# Shaping a nanobody against ferredoxin–NADP reductase

The starting design is a nanobody that rests its three binding loops, CDR1, CDR2 and CDR3, on the FAD-binding domain of ferredoxin–NADP reductase from Nostoc sp.

Target: NAPFIGKVISNEPLVKEGGIGIVQHIKFDLTGGNLKYIEGQSIGIIPPGVDKNGKPEKLRLYSIASTRHGDDVDDKTISLCVRQLEYKHPESGETVYGVCSTYLTHIEPGSEVKITGPVGKEMLL

Starting nanobody: EVQLVESGGGVVQPGRSLRLSCAASGFLFRYFRMHWVRQAPGKGLEWIGYIRSGGSAYYNPSLKSLVTISRDDSTNTLYLQMNSLRAEDTAIYYCAKRRYGFPNGRPPRKSFYWGKGTLVTVSS

This is the structural model for those sequences.
């Protein structure tokens, strides 16, 4: 129920110079937690800070990019592929950035991250 | 659109202190590393330091004892405190933000958004 605190191991670009947008492969250390997952599940990320109304930011779900090899007790990592969301505000025309996607794509190694889940349909062997 | 507006420059006497501000807009300031850079007359750019999201600051070793970088994420404002100013600190001071995500290695100058700068003149 309470968020687990993961730590960023790496944050590497997946789009090279000349590519469109910002897409990052972000790997987290899960040591000290009991998070176990399988392919097809998602985790929640809670960005720090408050929204426009002064309320704490809410979690956003991201599909897990790492394989079920992380089900082994000695594989203590999880990874995400995250594109920074960007769109034009329909009324003002101003560029608006997704909060959590901006947080994740610009997060630095060593940072602590609040993680929830996993969630998604259960799969029996 | 990313905008960075520096202020607080002016003429100051040697030995005095000065605090510069950088008002930021057009991006989610809280999640970005922010930089201070200066350029003395006739010289190249000199990196002063940067401050990470979360507030940890890192400095050019030659300036570390003279400057402090801070940020206020509630007002989207970056600060540079300079103490014991000397004539060689006369420069245009810029705040900067990377255009793209987290770079692999040294970012080139053109990979940053720059403010217009604020002039600090240290003169007797």
């Amino acid at each position: 129920n309470a968020p687990f605190i993961g730590k960023v191991i790496s944050n590497e670009p997946l789009v090279k110079e000349g590519g469109i947008g910002i897409v990052q492969h972000i790997k987290f250390d899960l040591t000290g937690g009991n998070l176990k997952y399988i392919e097809g599940q998602s985790i929640g990320i809670i960005p720090p800070g408050v929204d426009k109304n002064g309320k704490p930011e809410k979690l956003r779900l991201y599909s897990i990019a790492s394989t079920r090899h992380g089900d082994d007790v000695d594989d203590k990592t999880i990874s995400l592929c995250v594109r920074q969301l960007e769109y034009k505000h329909p009324e003002s025309g101003e560029t608006v950035y997704g909060v959590c996607s901006t947080y994740l794509t610009h997060i630095e190694p060593g940072s602590e991250v609040k993680i929830t889940g996993p969630v998604g349909k259960e799969m029996l062997l | 659109e990313v905008q960075l507006v520096e202020s607080g420059g002016g003429v100051v006497q040697p030995g005095r202190s000065l605090r510069l501000s950088c008002a930021a807009s057009g991006f989610l300031f809280r999640y970005f590393r922010m930089h201070w850079v200066r350029q003395a007359p006739g010289k190249g750019l000199e990196w002063i330091g940067y401050i990470r999201s979360g507030g940890s600051a890192y400095y050019n070793p030659s300036l570390k004892s003279l400057v402090t970088i801070s940020r206020d994420d509630s007002t989207n404002t970056l600060y540079l405190q300079m103490n014991s100013l000397r004539a060689e600190d006369t420069a245009i001071y810029y705040c900067a933000k990377r255009r793209y995500g987290f770079p692999n290695g040294r970012p080139p100058r053109k990979s940053f958004y720059w403010g217009k700068g604020t002039l600090v003149t240290v003169s007797s």

In CDR1, Leu28, Tyr31 and Phe32 cover a largely helical patch around target Val99, Thr102 and His106. Nanobody Arg33 and Arg52 form salt bridges with target Glu108, while CDR3's Phe102 leans on target Pro109.

All structures and binding changes here are a computational model's predictions, not measurements. Each mutant is compared with the parent sequence, the best design so far. Residues belong to the nanobody unless marked as the target's.

## Gly101→Leu + Phe102→Ser

Problem: What happens when CDR3's bulk moves one position earlier?

Solution: The mutant is a far poorer predicted binder, with no reliable pose. Removing the ring that meets target Pro109 may contribute, as may losing glycine's flexibility.

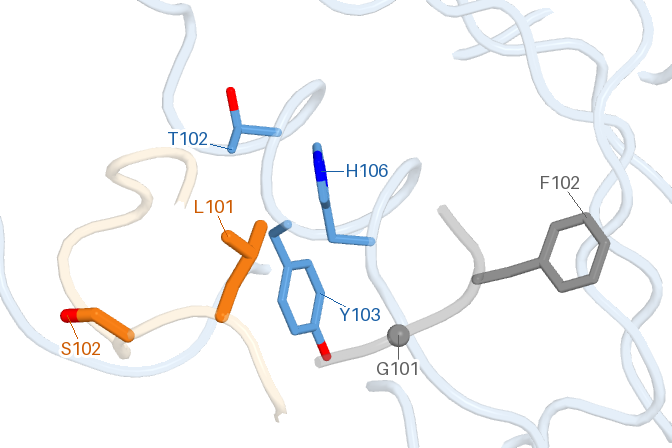
Gly101→Leu + Phe102→Ser near target Thr102, Tyr103 and His106, with old side chains overlaid in gray, new ones orange and target residues blue. Throughout, dashed lines are the polar contacts of just the one model drawn; the text follows the consensus of the predictions, so the two can differ.

## Arg98→Glu + Gly101→Ile

Problem: How does CDR3 take a charge reversal and a branched side chain?

Solution: A large predicted loss follows, and the placement becomes uncertain. Arg98 has no steady partner and Gly101 only grazes target Ile22 and His106, so contacts explain little.

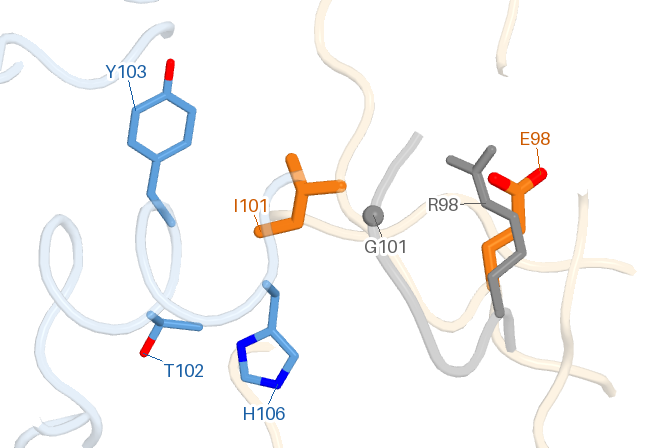
Arg98→Glu + Gly101→Ile, overlaid near target Thr102, Tyr103 and His106.

## Leu28→Trp + Tyr31→Trp + Phe32→Gln

Problem: Do two larger rings and a polar amide suit CDR1?

Solution: They are expected to hurt badly, leaving no trustworthy pose. All three original residues touch the target's helical patch, so the replacements plausibly spoil a close fit.

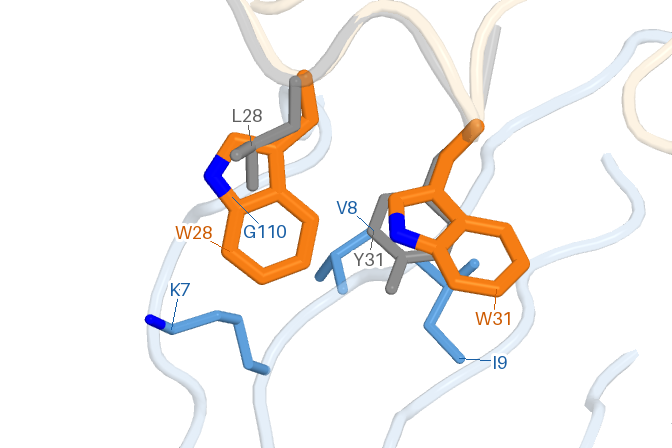
Leu28→Trp + Tyr31→Trp, overlaid near target Lys7, Val8 and Ile9.

## Leu28→Ile + Tyr100→Gln + Asn104→Ala

Problem: What if CDR1 takes a leucine isomer while two CDR3 side chains shrink?

Solution: This mutant is predicted to bind far more weakly and cannot be placed reliably. Leu28 lies against target Tyr97, Val99 and Thr102, and the other two only brush the surface, but the cause cannot be singled out.

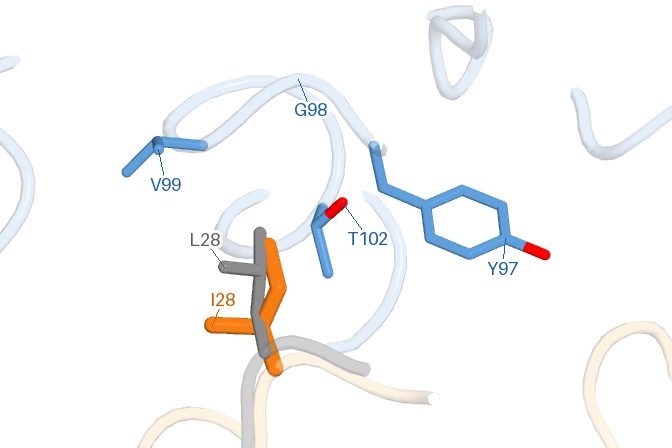
Leu28→Ile beside target Tyr97, Val99 and Thr102.

## Gly101→Tyr + Phe102→Asn

Problem: Can CDR3 carry its ring at 101 instead of 102?

Solution: The exchange is predicted to impair binding. Tyr101 meets target His106, Ile107 and Glu108 and adds a hydrogen bond, while Asn102 touches target Pro13. However, the pose shifts and Tyr31 leaves target Thr102, suggesting that local additions can carry costs elsewhere.

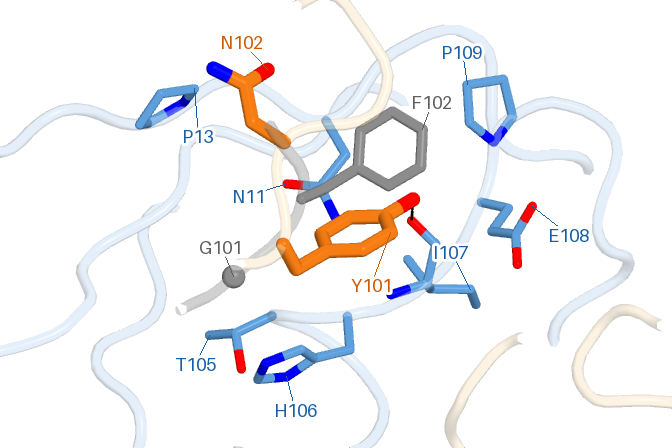
Gly101→Tyr + Phe102→Asn with target Pro13, His106, Ile107 and Glu108.

## Arg52→Leu + Asn104→Tyr

Problem: How do more hydrophobic residues fare in CDR2 and CDR3?

Solution: The predicted loss is large, with no dependable pose. Leucine cannot reproduce Arg52's salt bridge to target Glu108 or its hydrogen bond to target Pro109, though Tyr104 may share the blame.

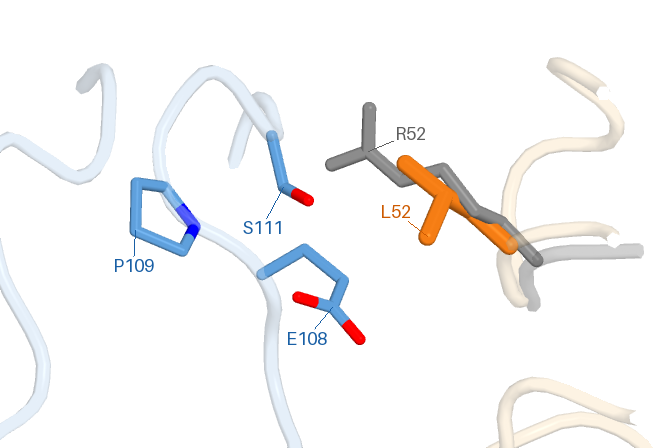
Arg52→Leu beside target Glu108, Pro109 and Ser111.

## Tyr31→Phe + Gly54→Ser + Arg109→Lys

Problem: What does one conservative mutation in each loop do?

Solution: Predicted binding is about unchanged, so the parent sequence stays. Phe31 keeps tyrosine's packing without its hydrogen bond to target Pro48. As the pose shifts, Arg30 pairs with target Glu57 but Leu28 leaves target Tyr97, perhaps an even trade. Ser54 and Lys109 make no lasting contact.

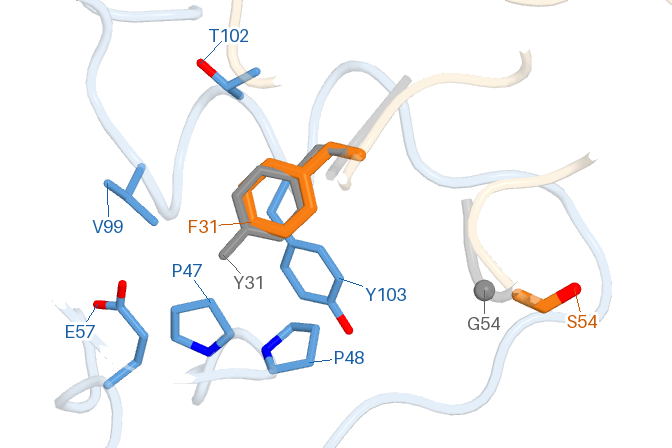
Tyr31→Phe + Gly54→Ser with target Pro48, Glu57 and Tyr103.

## Leu28→Ile + Tyr31→Phe + Pro108→Asp

Problem: What if both conservative CDR1 mutations accompany an acid in CDR3?

Solution: The mutant is a better predicted binder and becomes the parent sequence. Ile28 keeps target Val99 and Thr102 but loses target Tyr97. Phe31 gives up its hydrogen bond and adds nonpolar contact with target Pro47, while Arg30 bonds to target Pro48 and Glu57. Position 108 has no steady partner before or after, and no mutation earns sole credit.

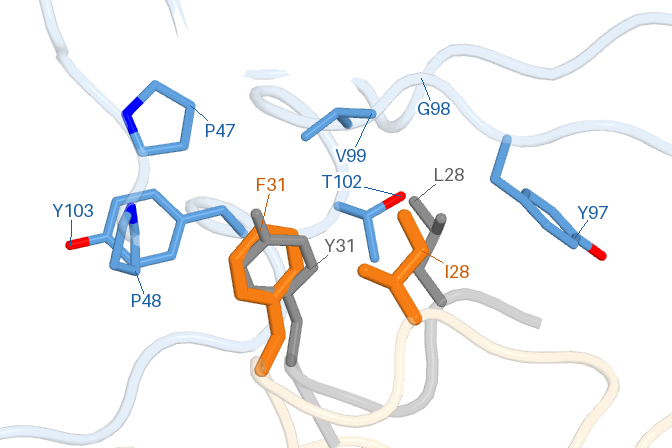
Leu28→Ile + Tyr31→Phe with target Pro47, Pro48, Val99 and Thr102.

## Gly101→Ala + Phe102→Thr

Problem: Does CDR3 prefer two small side chains here?

Solution: This is probably a predicted loss. Ala101 settles against target His106, but Thr102 loses the ring's broad contact, which now spans target Asn11 and His106 through Pro109.

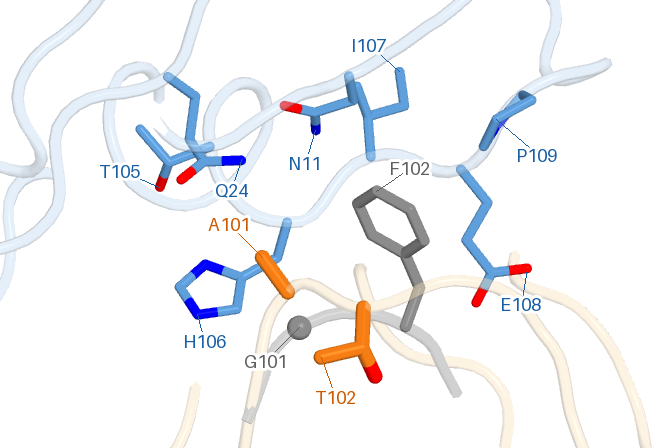
Gly101→Ala + Phe102→Thr with target Asn11, His106 and Pro109.

## Gly101→Ala + Pro103→Arg

Problem: What if that alanine comes with a CDR3 arginine instead?

Solution: The pair is expected to help and is carried forward. Ala101 touches target Gln24. Arg103, replacing an unengaged proline, forms a salt bridge with target Glu17, which Arg98 and Tyr100 also reach. Complementary charge may contribute.

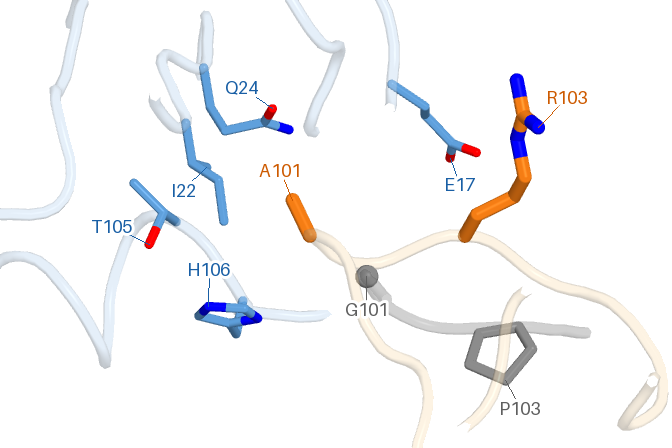
Gly101→Ala + Pro103→Arg with target Glu17 and Gln24.

## Tyr100→Arg + Arg103→Asn

Problem: Does it matter where CDR3 holds its positive charge?

Solution: This arrangement is a poorer predicted binder. Arg100 hydrogen-bonds to the backbone of target Gly19 and Gly21, but both mutated positions release target Glu17. Although Lys110 picks up that acid, Arg30 and Arg52 each lose a hydrogen bond, which may tip the balance.

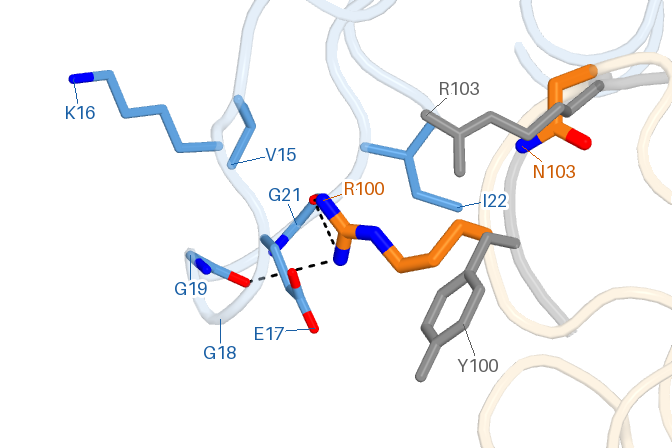
Tyr100→Arg + Arg103→Asn with target Glu17, Gly19 and Gly21.

## Phe32→Ile + Arg98→Ser + Tyr100→Gly

Problem: What follows from trimming three large side chains across CDR1 and CDR3?

Solution: The mutant is predicted to bind more tightly and takes over as the parent sequence. Ile32 keeps target His106 but leaves target Thr102, and positions 98, 100 and 103 release target Glu17. In return, the backbones of Gly100 and Phe102 hydrogen-bond to target His106 and Thr105, respectively. Less bulk may let the main chain approach the helix.

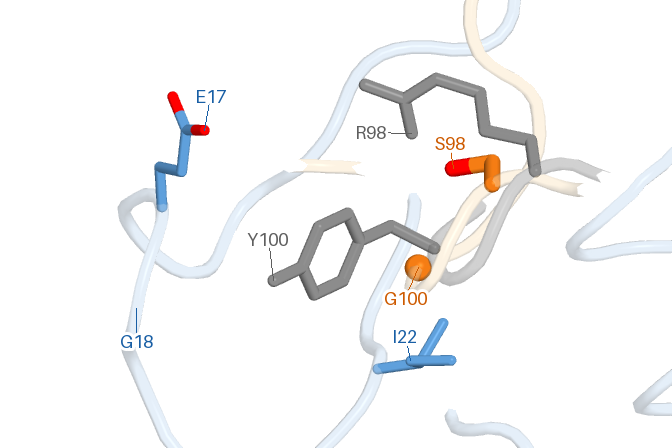
Arg98→Ser + Tyr100→Gly with target Glu17, Gly18 and Ile22.

## Phe102→Thr + Asn104→Arg

Problem: How does threonine fare in this remodelled CDR3, alongside another arginine?

Solution: The result is a predicted gain, and both mutations are kept. Thr102 exchanges broad packing and the bond to target Thr105 for contact with target His106, including a hydrogen bond to its backbone. Position 104 remains unengaged. Threonine finds no partner in the earlier loop, so its value likely depends on its neighbours.

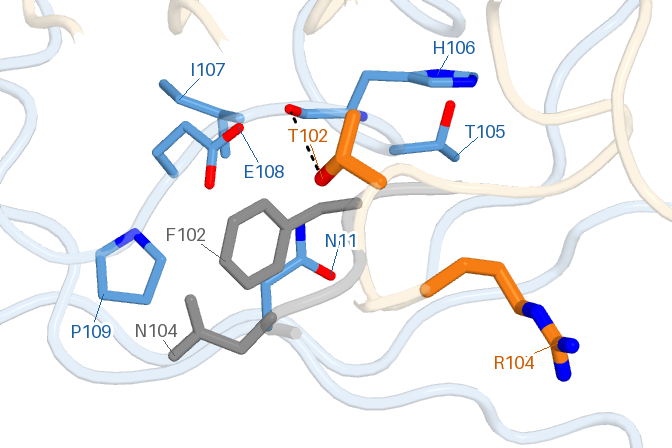
Phe102→Thr + Asn104→Arg with target Thr105, His106 and Pro109.

## Arg30→Met + Arg103→Trp

Problem: Can hydrophobic residues replace arginines in CDR1 and CDR3?

Solution: Predicted binding holds level, and the parent sequence stands. Trp103 covers target Glu108 and Pro109, where arginine only skims target Asn11 and Glu12. That may offset Met30's loss of the bonds to target Pro48 and Glu57.

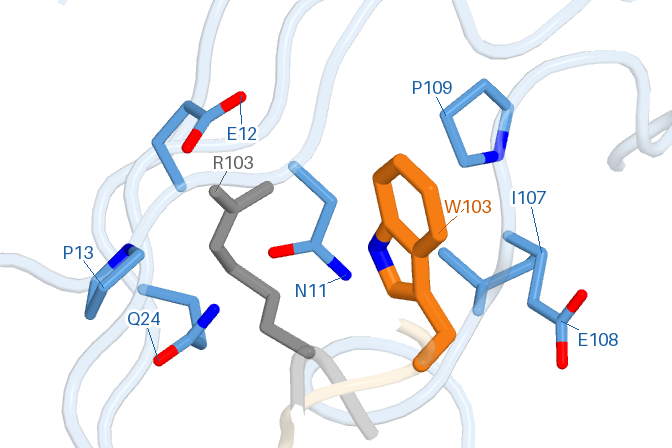
Arg103→Trp with target Asn11, Glu108 and Pro109.

## Gly54→Ser + Arg103→Gln + Arg106→Phe

Problem: What if CDR3 sheds two charges while CDR2 takes a serine?

Solution: The combination is expected to hurt slightly. Gln103 reaches target Glu108, Ala101 meets target Thr105, and positions 54 and 106 still lack steady partners. These contacts do not explain the dip.

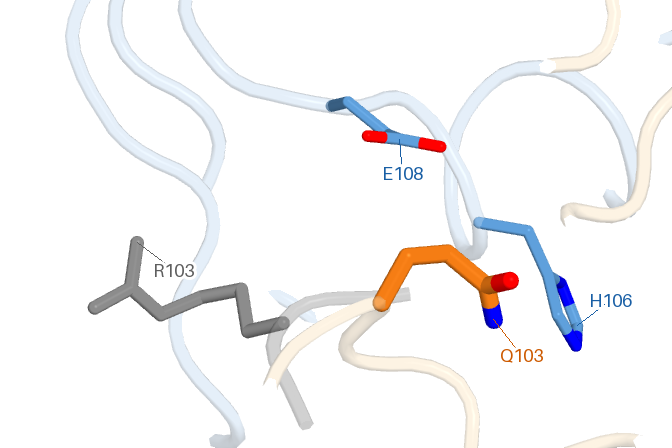
Arg103→Gln, overlaid near target His106 and Glu108.

## Arg52→Met + Arg103→Tyr

Problem: How do methionine in CDR2 and tyrosine in CDR3 compare with arginines?

Solution: There is little predicted change, and neither is kept. Met52 still touches target Glu108 but loses the salt bridge and the hydrogen bond to target Pro109. Tyr103 may compensate by lying against target Asn11, Glu108 and Pro109.

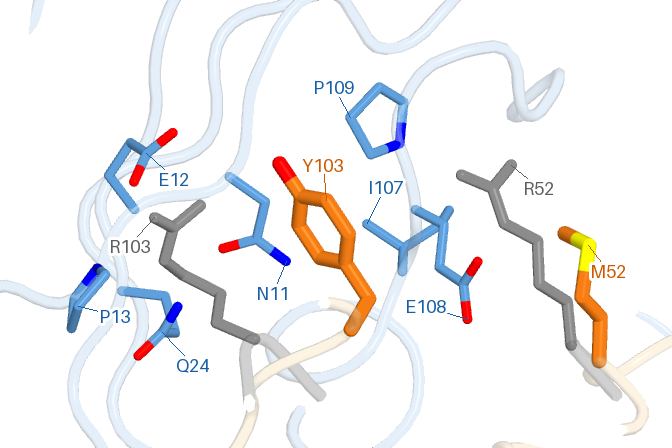
Arg52→Met + Arg103→Tyr with target Asn11, Glu108 and Pro109.

## The final design and what this target wants

The best design is the one completed by Phe102→Thr + Asn104→Arg. It is a far better predicted binder than the start, with a confidently modelled interface.

Final nanobody: EVQLVESGGGVVQPGRSLRLSCAASGFIFRFIRMHWVRQAPGKGLEWIGYIRSGGSAYYNPSLKSLVTISRDDSTNTLYLQMNSLRAEDTAIYYCAKSRGATRRGRPDRKSFYWGKGTLVTVSS

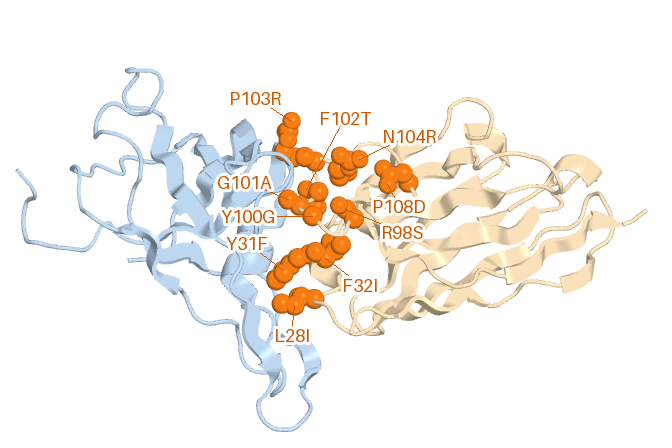
The final complex, with the target pale blue, the nanobody pale orange and side chains that differ from the start as orange spheres.

The predictions favor a hydrophobic CDR1, with Ile28 and Phe31 around target Val99 and Thr102, and Ile32 on target His106. Charged residues complement it: Arg30 pairs with target Glu57, Arg33 and Arg52 with target Glu108, and framework Glu1 with target Lys88. Methionine at 30 or 52 appears tolerable alongside an aromatic residue at 103.

In CDR3, they favor small residues, with Gly100 and Thr102 hydrogen-bonding to target His106 and Ala101 against target Gln24. They disfavor the combinations that put bulk at 101, or tryptophans at 28 and 31 with a polar residue at 32. Because every mutant changes several positions, these preferences are safest applied together.